# A helical minibinder against a bacterial CBS domain-containing protein

The target, a bacterial CBS domain-containing protein, poses a mixed chemical problem. Its largely helical site interleaves hydrophobic side chains with arginine, lysine, histidine and glutamate, so a binder must cover nonpolar surface while accommodating nearby charges. All structures and changes in binding described here come from computer prediction, not from experiment.

Target sequence: MNKNFDDELNRMDEIESQSDSPITRALSLDDPISKLSLRHHPIVSSGINLKSVIKILHDEKVGCVMIQNNDQIIGVMTERDFLLRVTAKGLDMESEKIDNYMTKKPETLTKNDPISYALNKMHIYGIRHIPILNDNGKIHGMISVKDIISHLGNYFGEQIVNLPPNPSQDILDRPEGG

Starting binder, a three-helix design of 67 residues: MIDEFIKYLKDLYNYYKELKKEIKRLPDSQKEDLKGLEEVIKSDYNDSFLDLIEVLIKEFEEIKKKQ

Every swap is in the binder. Each step modifies the current lead, initially the starting design, and is judged against it.

## Helix 1 and the far end of helix 3

Step 1 swaps Leu9 to Phe, Tyr15 to Leu and Phe60 to Tyr, and is predicted to bind worse. Leucine cannot reproduce Tyr15's hydrogen bond to target Arg128, and Tyr60 adds a hydroxyl where the ring met target Leu27 and Phe156. The variant has no reliable placement, so these explanations are tentative.

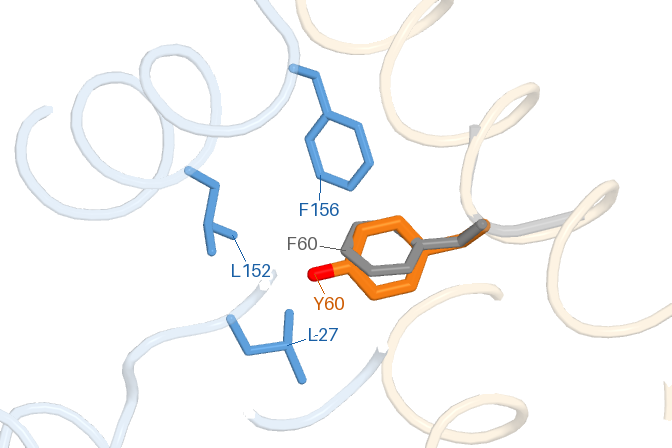
Phe60 to Tyr, overlaid on the earlier pose near target Leu27, Leu152 and Phe156, with the old side chain gray, the new one orange and target residues blue. Here and below, any dashes link polar atoms that lie close in one sampled model; the text counts only contacts that most of the models share.

Step 2, Lys7 to Asn with Glu59 to Lys, is predicted to improve binding and becomes the current lead. Position 7 makes no lasting contact, and Lys59 lies against target Phe156 as the glutamate did. The contacts leave the gain unexplained.

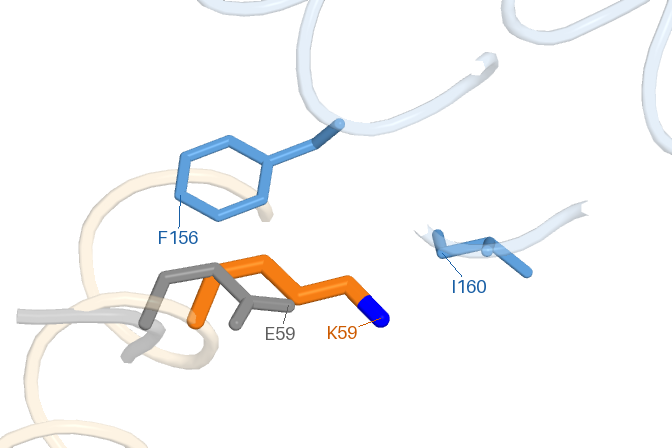
Glu59 to Lys beside target Phe156 and Ile160.

Step 3 combines Tyr8 to Gln, Gln30 to Leu, Ile41 to His and Phe49 to Asn, and is predicted to bind far worse. No dependable pose emerges. Tyr8 had covered target Leu119, His123 and Val145, Ile41 had met target Glu79 and Leu83, and Phe49 target Lys146 and Ile149. Making all three more polar plausibly removes too much hydrophobic surface.

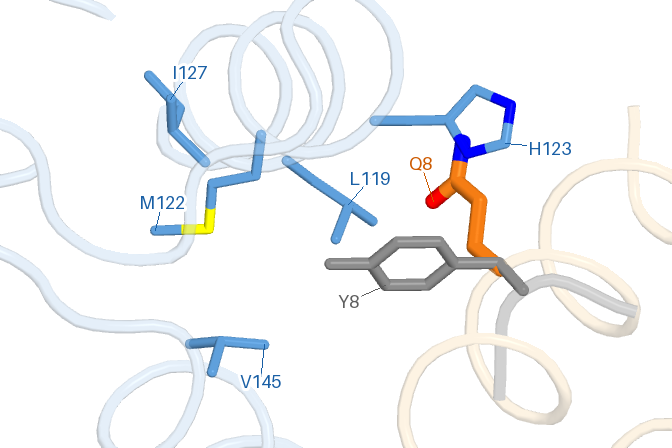
Tyr8 to Gln among target Leu119, Met122, His123 and Val145.

In step 4, Leu12 to Val and Asp33 to Gln are predicted to impair binding. The shorter valine keeps target Val145 but no longer reaches Arg128 or Ile149. That loss may outweigh Gln33's new hydrogen bond to the backbone of target Leu91.

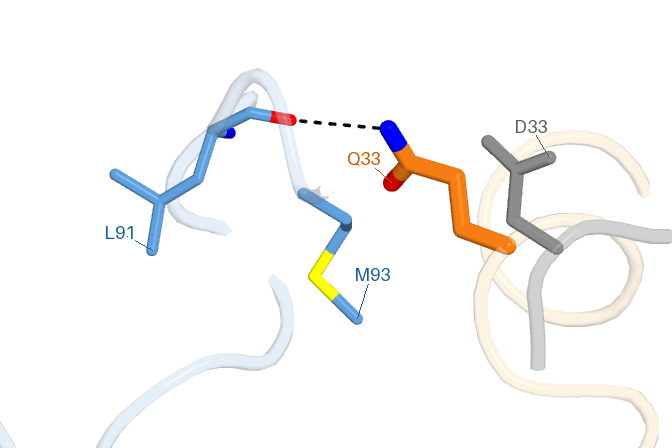
Asp33 to Gln near target Leu91 and Met93.

## The arginine pair and helix 2

Step 5 swaps Tyr15 to Glu, Gly36 to Leu and Glu54 to Met. The variant is predicted to bind better and is carried forward. Where tyrosine leaned on target Arg80 and Arg128, glutamate forms salt bridges with both, matching their positive charge. Leu36 supplies a side chain against target Ile54 and His58, which glycine hardly reached, while Met54 has no steady partner. Either the charge pairing or the added packing could account for the gain.

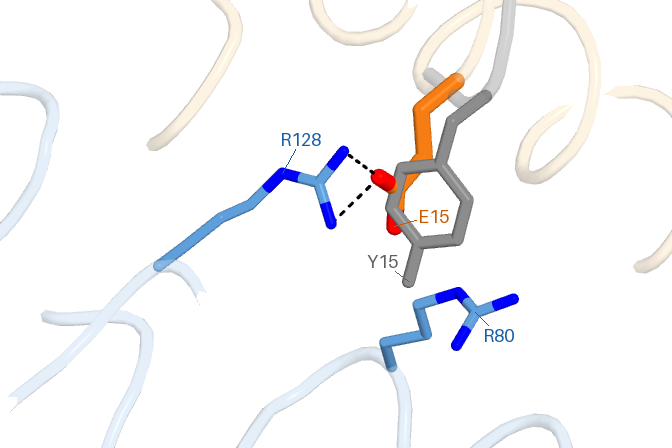
Tyr15 to Glu with target Arg80 and Arg128.

Step 6 brings Asp11 to Glu, Leu19 to Val, Glu39 to Gln and Lys58 to Met, leaving predicted binding about the same and the current lead in place. Gln39 preserves the hydrogen bond to target His58, suggesting that a charge is unnecessary there. Position 19 trades target Leu83 for Arg80, and Met58 reaches target Pro164 and Ile171 without net benefit.

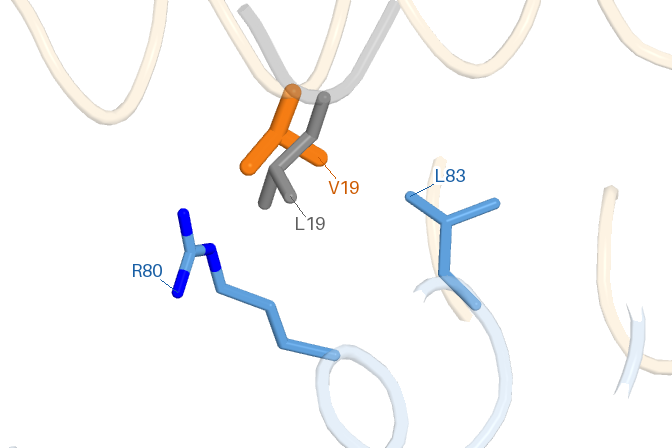
Leu19 to Val near target Arg80 and Leu83, with the old binder overlaid on the new pose.

With Leu12 to Met, Leu36 to Phe and Lys58 to Ile, step 7 is predicted to bind worse. Yet Met12 adds contact with target Ile149, and Phe36 with target Lys55. The contacts do not explain the decline, and touching more residues need not mean fitting better.

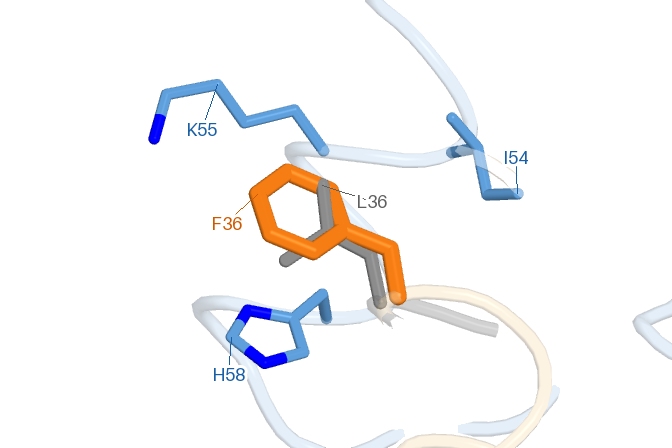
Leu36 to Phe beside target Ile54, Lys55 and His58.

Step 8, Ile23 to Gln with Ser43 to Gln, is predicted to impair binding. The binder's Ile23 rested against target Leu83, which the polar glutamine only grazes, and Gln43 finds no firm partner. The pose shifts, and Asp33 loses its salt bridge to target Lys51.

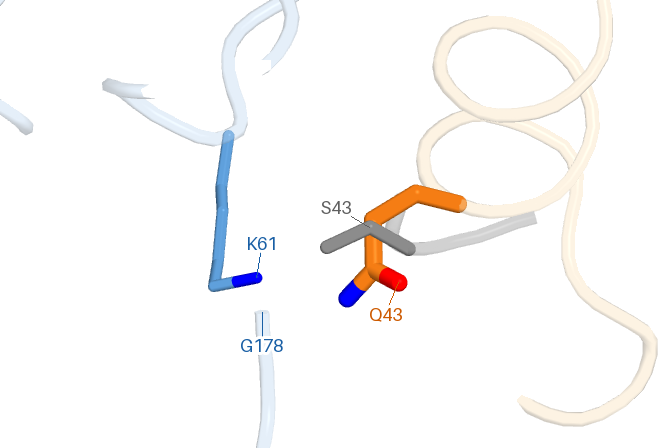
Ser43 to Gln near target Lys61 and Gly178.

## Helix 3 and the surface around target Phe156

Step 9 swaps Asp11 to Tyr, Asp33 to Pro and Phe60 to Lys. Predicted binding is far worse, and the binder's position becomes uncertain. Lysine would bring a charge to the nonpolar patch of target Ile23, Leu27, Leu152 and Phe156. Proline removes the salt bridge to target Lys51 and may distort helix 2.

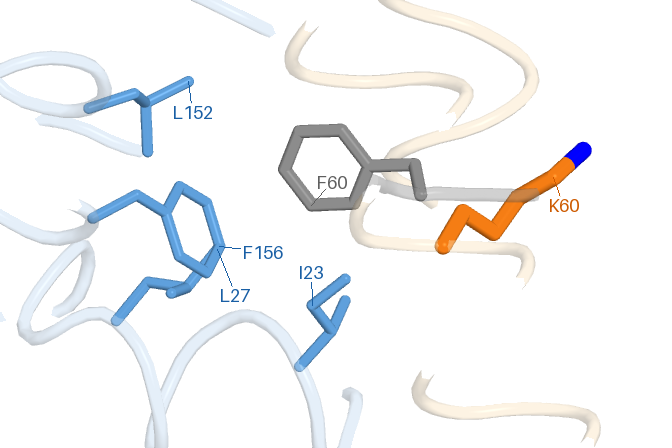
Phe60 to Lys, overlaid on the earlier pose among target Ile23, Leu27, Leu152 and Phe156.

Step 10 joins Tyr16 to Ala, Leu34 to Asn, Asp51 to Asn and Val55 to Phe, and is predicted to bind better, giving a new current lead. Val55 had no stable contact in the preceding lead, whereas the larger ring reaches target Phe156 and Ile160. The other swapped positions contribute little direct contact, but Tyr8 gains a hydrogen bond to target Arg128. The step does not isolate a cause.

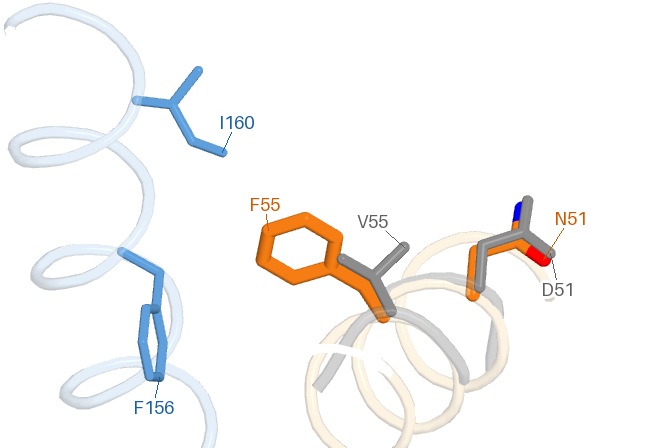
Val55 to Phe and Asp51 to Asn near target Phe156 and Ile160, with the old binder overlaid on the new pose.

In step 11, Leu56 to Asn and Lys66 to Arg make little difference to predicted binding and are not kept. Asn56 gives up target Leu152 but still meets Ile149 and Phe156, and a hydrogen bond to the Ile149 backbone may compensate. Position 66 stays clear of the target.

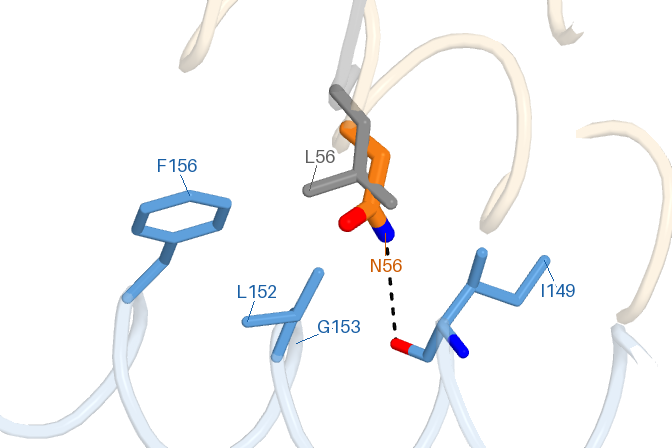
Leu56 to Asn among target Ile149, Leu152, Gly153 and Phe156.

## Helix 2 and the surface around target Leu83

Step 12 swaps Leu36 to Tyr, Leu37 to Tyr, Ile41 to His and Phe55 to Leu, and is predicted to bind far worse. Leu37 sat among target Ile54, Glu79, Phe82, Leu83 and Thr87. Tyrosine loses Glu79 and the pose moves, suggesting a poor fit for the ring. Leu55 also lets go of target Phe156 and Ile160, and a hydrogen bond from His41 to target Glu79 does not rescue the design.

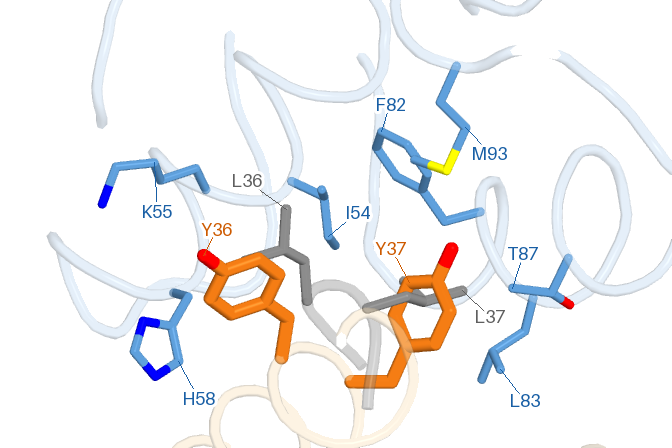
Leu37 to Tyr and Leu36 to Tyr near target Ile54, His58, Phe82, Leu83 and Thr87.

For step 13, Asp33 to Asn with Ile41 to Leu, predicted binding is essentially unchanged, and the current lead stands. Asn33 exchanges the salt bridge to target Lys51 for a hydrogen bond while removing a negative charge near target Asp92, effects that may cancel. Leu41 meets target Glu79 as isoleucine did.

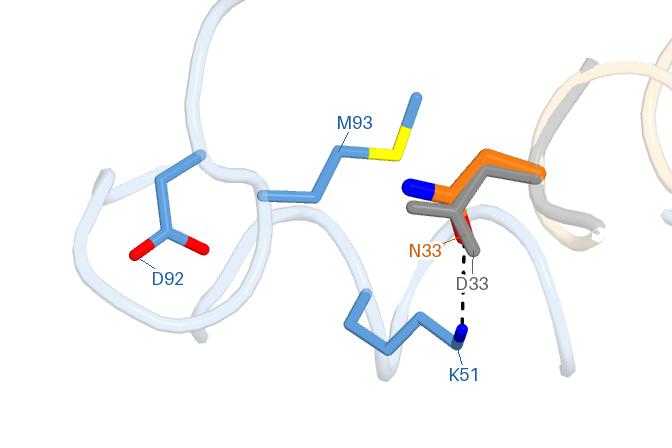
Asp33 to Asn with target Lys51, Asp92 and Met93.

Step 14 pairs Leu37 to Asp with Tyr45 to Pro and is predicted to impair binding severely, with no trustworthy pose. Aspartate would place a negative charge in a mostly hydrophobic hollow beside target Glu79. Proline removes the ring that touched Glu79 and may reshape the binder's loop.

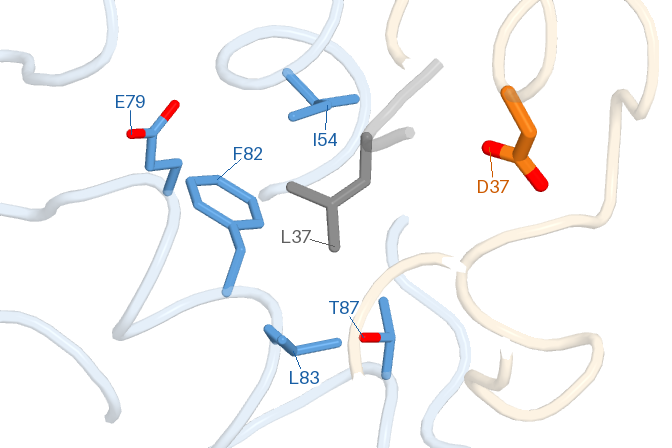
Leu37 to Asp, overlaid on the earlier pose among target Ile54, Glu79, Phe82, Leu83 and Thr87.

Step 15, Asp33 to Asn with Phe55 to Met, is predicted to bind about as well as the current lead and is not adopted. Asn33 again hydrogen-bonds to target Lys51. Met55 only brushes target Gly153, losing Phe156 and Ile160, so the ring at position 55 appears dispensable here.

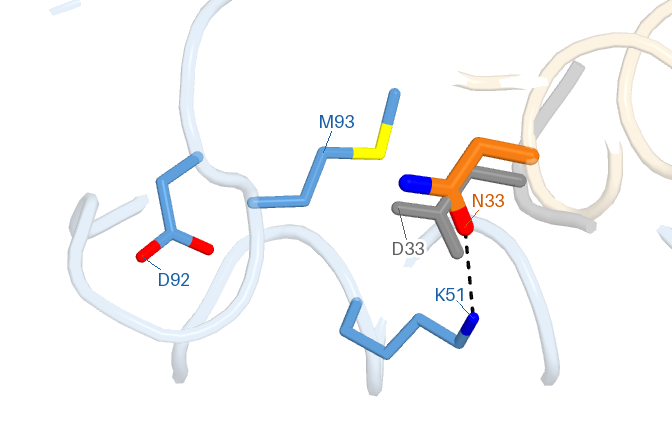
Asp33 to Asn beside target Lys51, Asp92 and Met93.

## Helix 1 near target His123, and helix 2 again

In step 16, Tyr8 to Val and Gln30 to Leu leave predicted binding roughly level, and the current lead is retained. Valine keeps target His123 but loses Met122, Val145 and the hydrogen bond to Arg128, while position 30 remains peripheral. The contacts do not explain this tolerance, though it suggests the hydroxyl matters little.

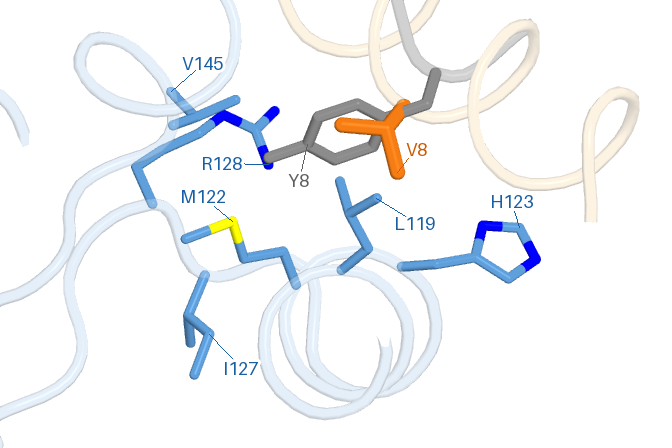
Tyr8 to Val near target Met122, His123, Arg128 and Val145.

Step 17 swaps Ile23 to Arg, Leu37 to Tyr and Val40 to Met, and is predicted to bind far worse. As in step 12, Tyr37 loses target Glu79 and the binder shifts, reinforcing the inference of a poor fit. Arg23 finds no partner, and Met40 extends to target Glu79 without offsetting the loss.

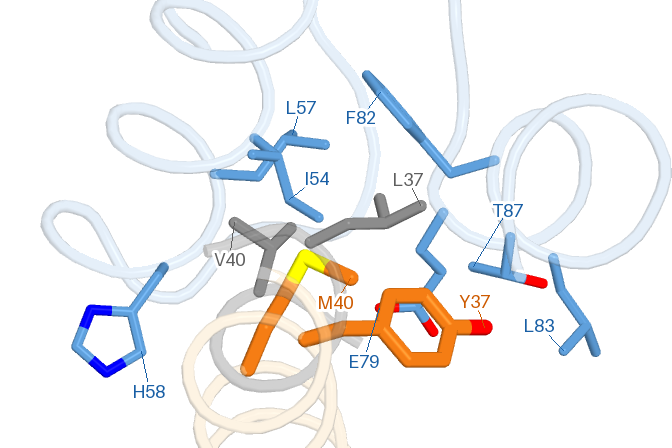
Leu37 to Tyr and Val40 to Met near target Ile54, Leu57, His58, Glu79 and Phe82.

Step 18, Phe5 to Ile with Tyr8 to Phe, is predicted to improve binding and is kept. Ile5 withdraws from target Leu119. Phe8 gives up target Arg128, retains Met122, His123 and Val145, and gains Leu119 and Ile148. Dropping the hydroxyl while shrinking the neighbor may let the ring settle into this nonpolar pocket. Leu12 regains target Ile149, although Glu15 loses its salt bridge to target Arg80.

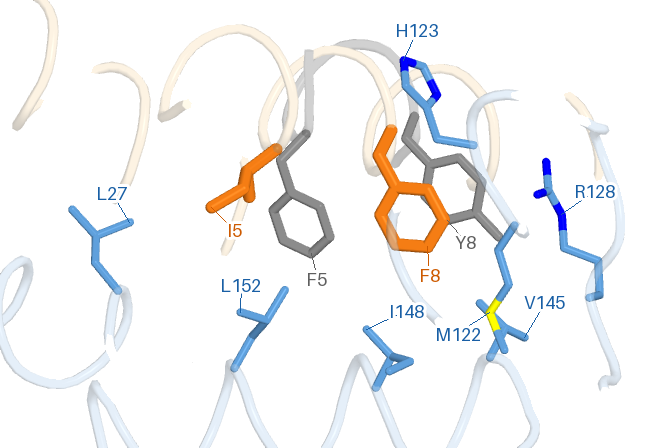
Tyr8 to Phe and Phe5 to Ile near target Leu27, Met122, His123, Val145 and Ile148.

## What the target asks of a binder

The best design carries the swaps of steps 2, 5, 10 and 18. It is predicted to bind far better than the start, with a confidently modelled interface.

Final sequence: MIDEIINFLKDLYNEAKELKKEIKRLPDSQKEDNKLLEEVIKSDYNDSFLNLIMFLIKKFEEIKKKQ

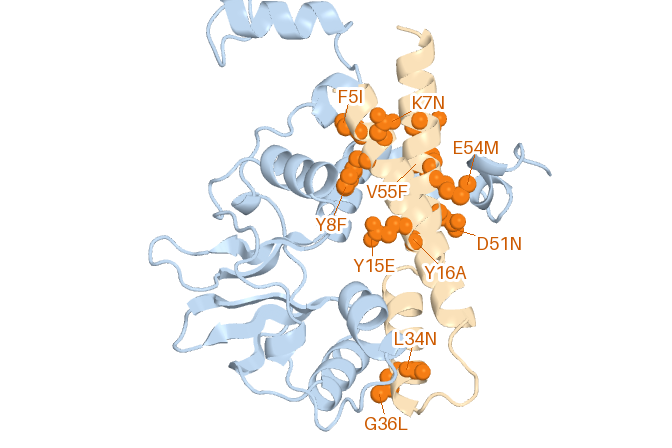
The final complex, with the target pale blue, the binder pale orange and side chains that differ from the start as orange spheres.

The predictions favor hydrophobic contact from all three helices, although grouped swaps leave individual contributions uncertain. On helix 1, they favor Phe8, alongside Ile5, in the pocket by target Met122 and Val145, with Leu12 nearby and Ile23 against target Leu83. On helix 2, they favor leucines at 36 and 37 around target Ile54, and isoleucine or leucine at 41. On helix 3, Phe49 covers target Ile149 and Phe60 meets target Phe156, while positions 55 and 56 are more forgiving.

Polar groups are favored where they have a partner: Glu15 at target Arg128, aspartate or asparagine at 33 by target Lys51, and glutamate or glutamine at 39 by target His58. The predictions argue against tyrosine or aspartate at 37, added polarity at 23, 49 or 60, histidine at 41, and proline at 33 or 45. Above all, they favor side chains that match the size and polarity of their pocket over those that simply reach more of the target.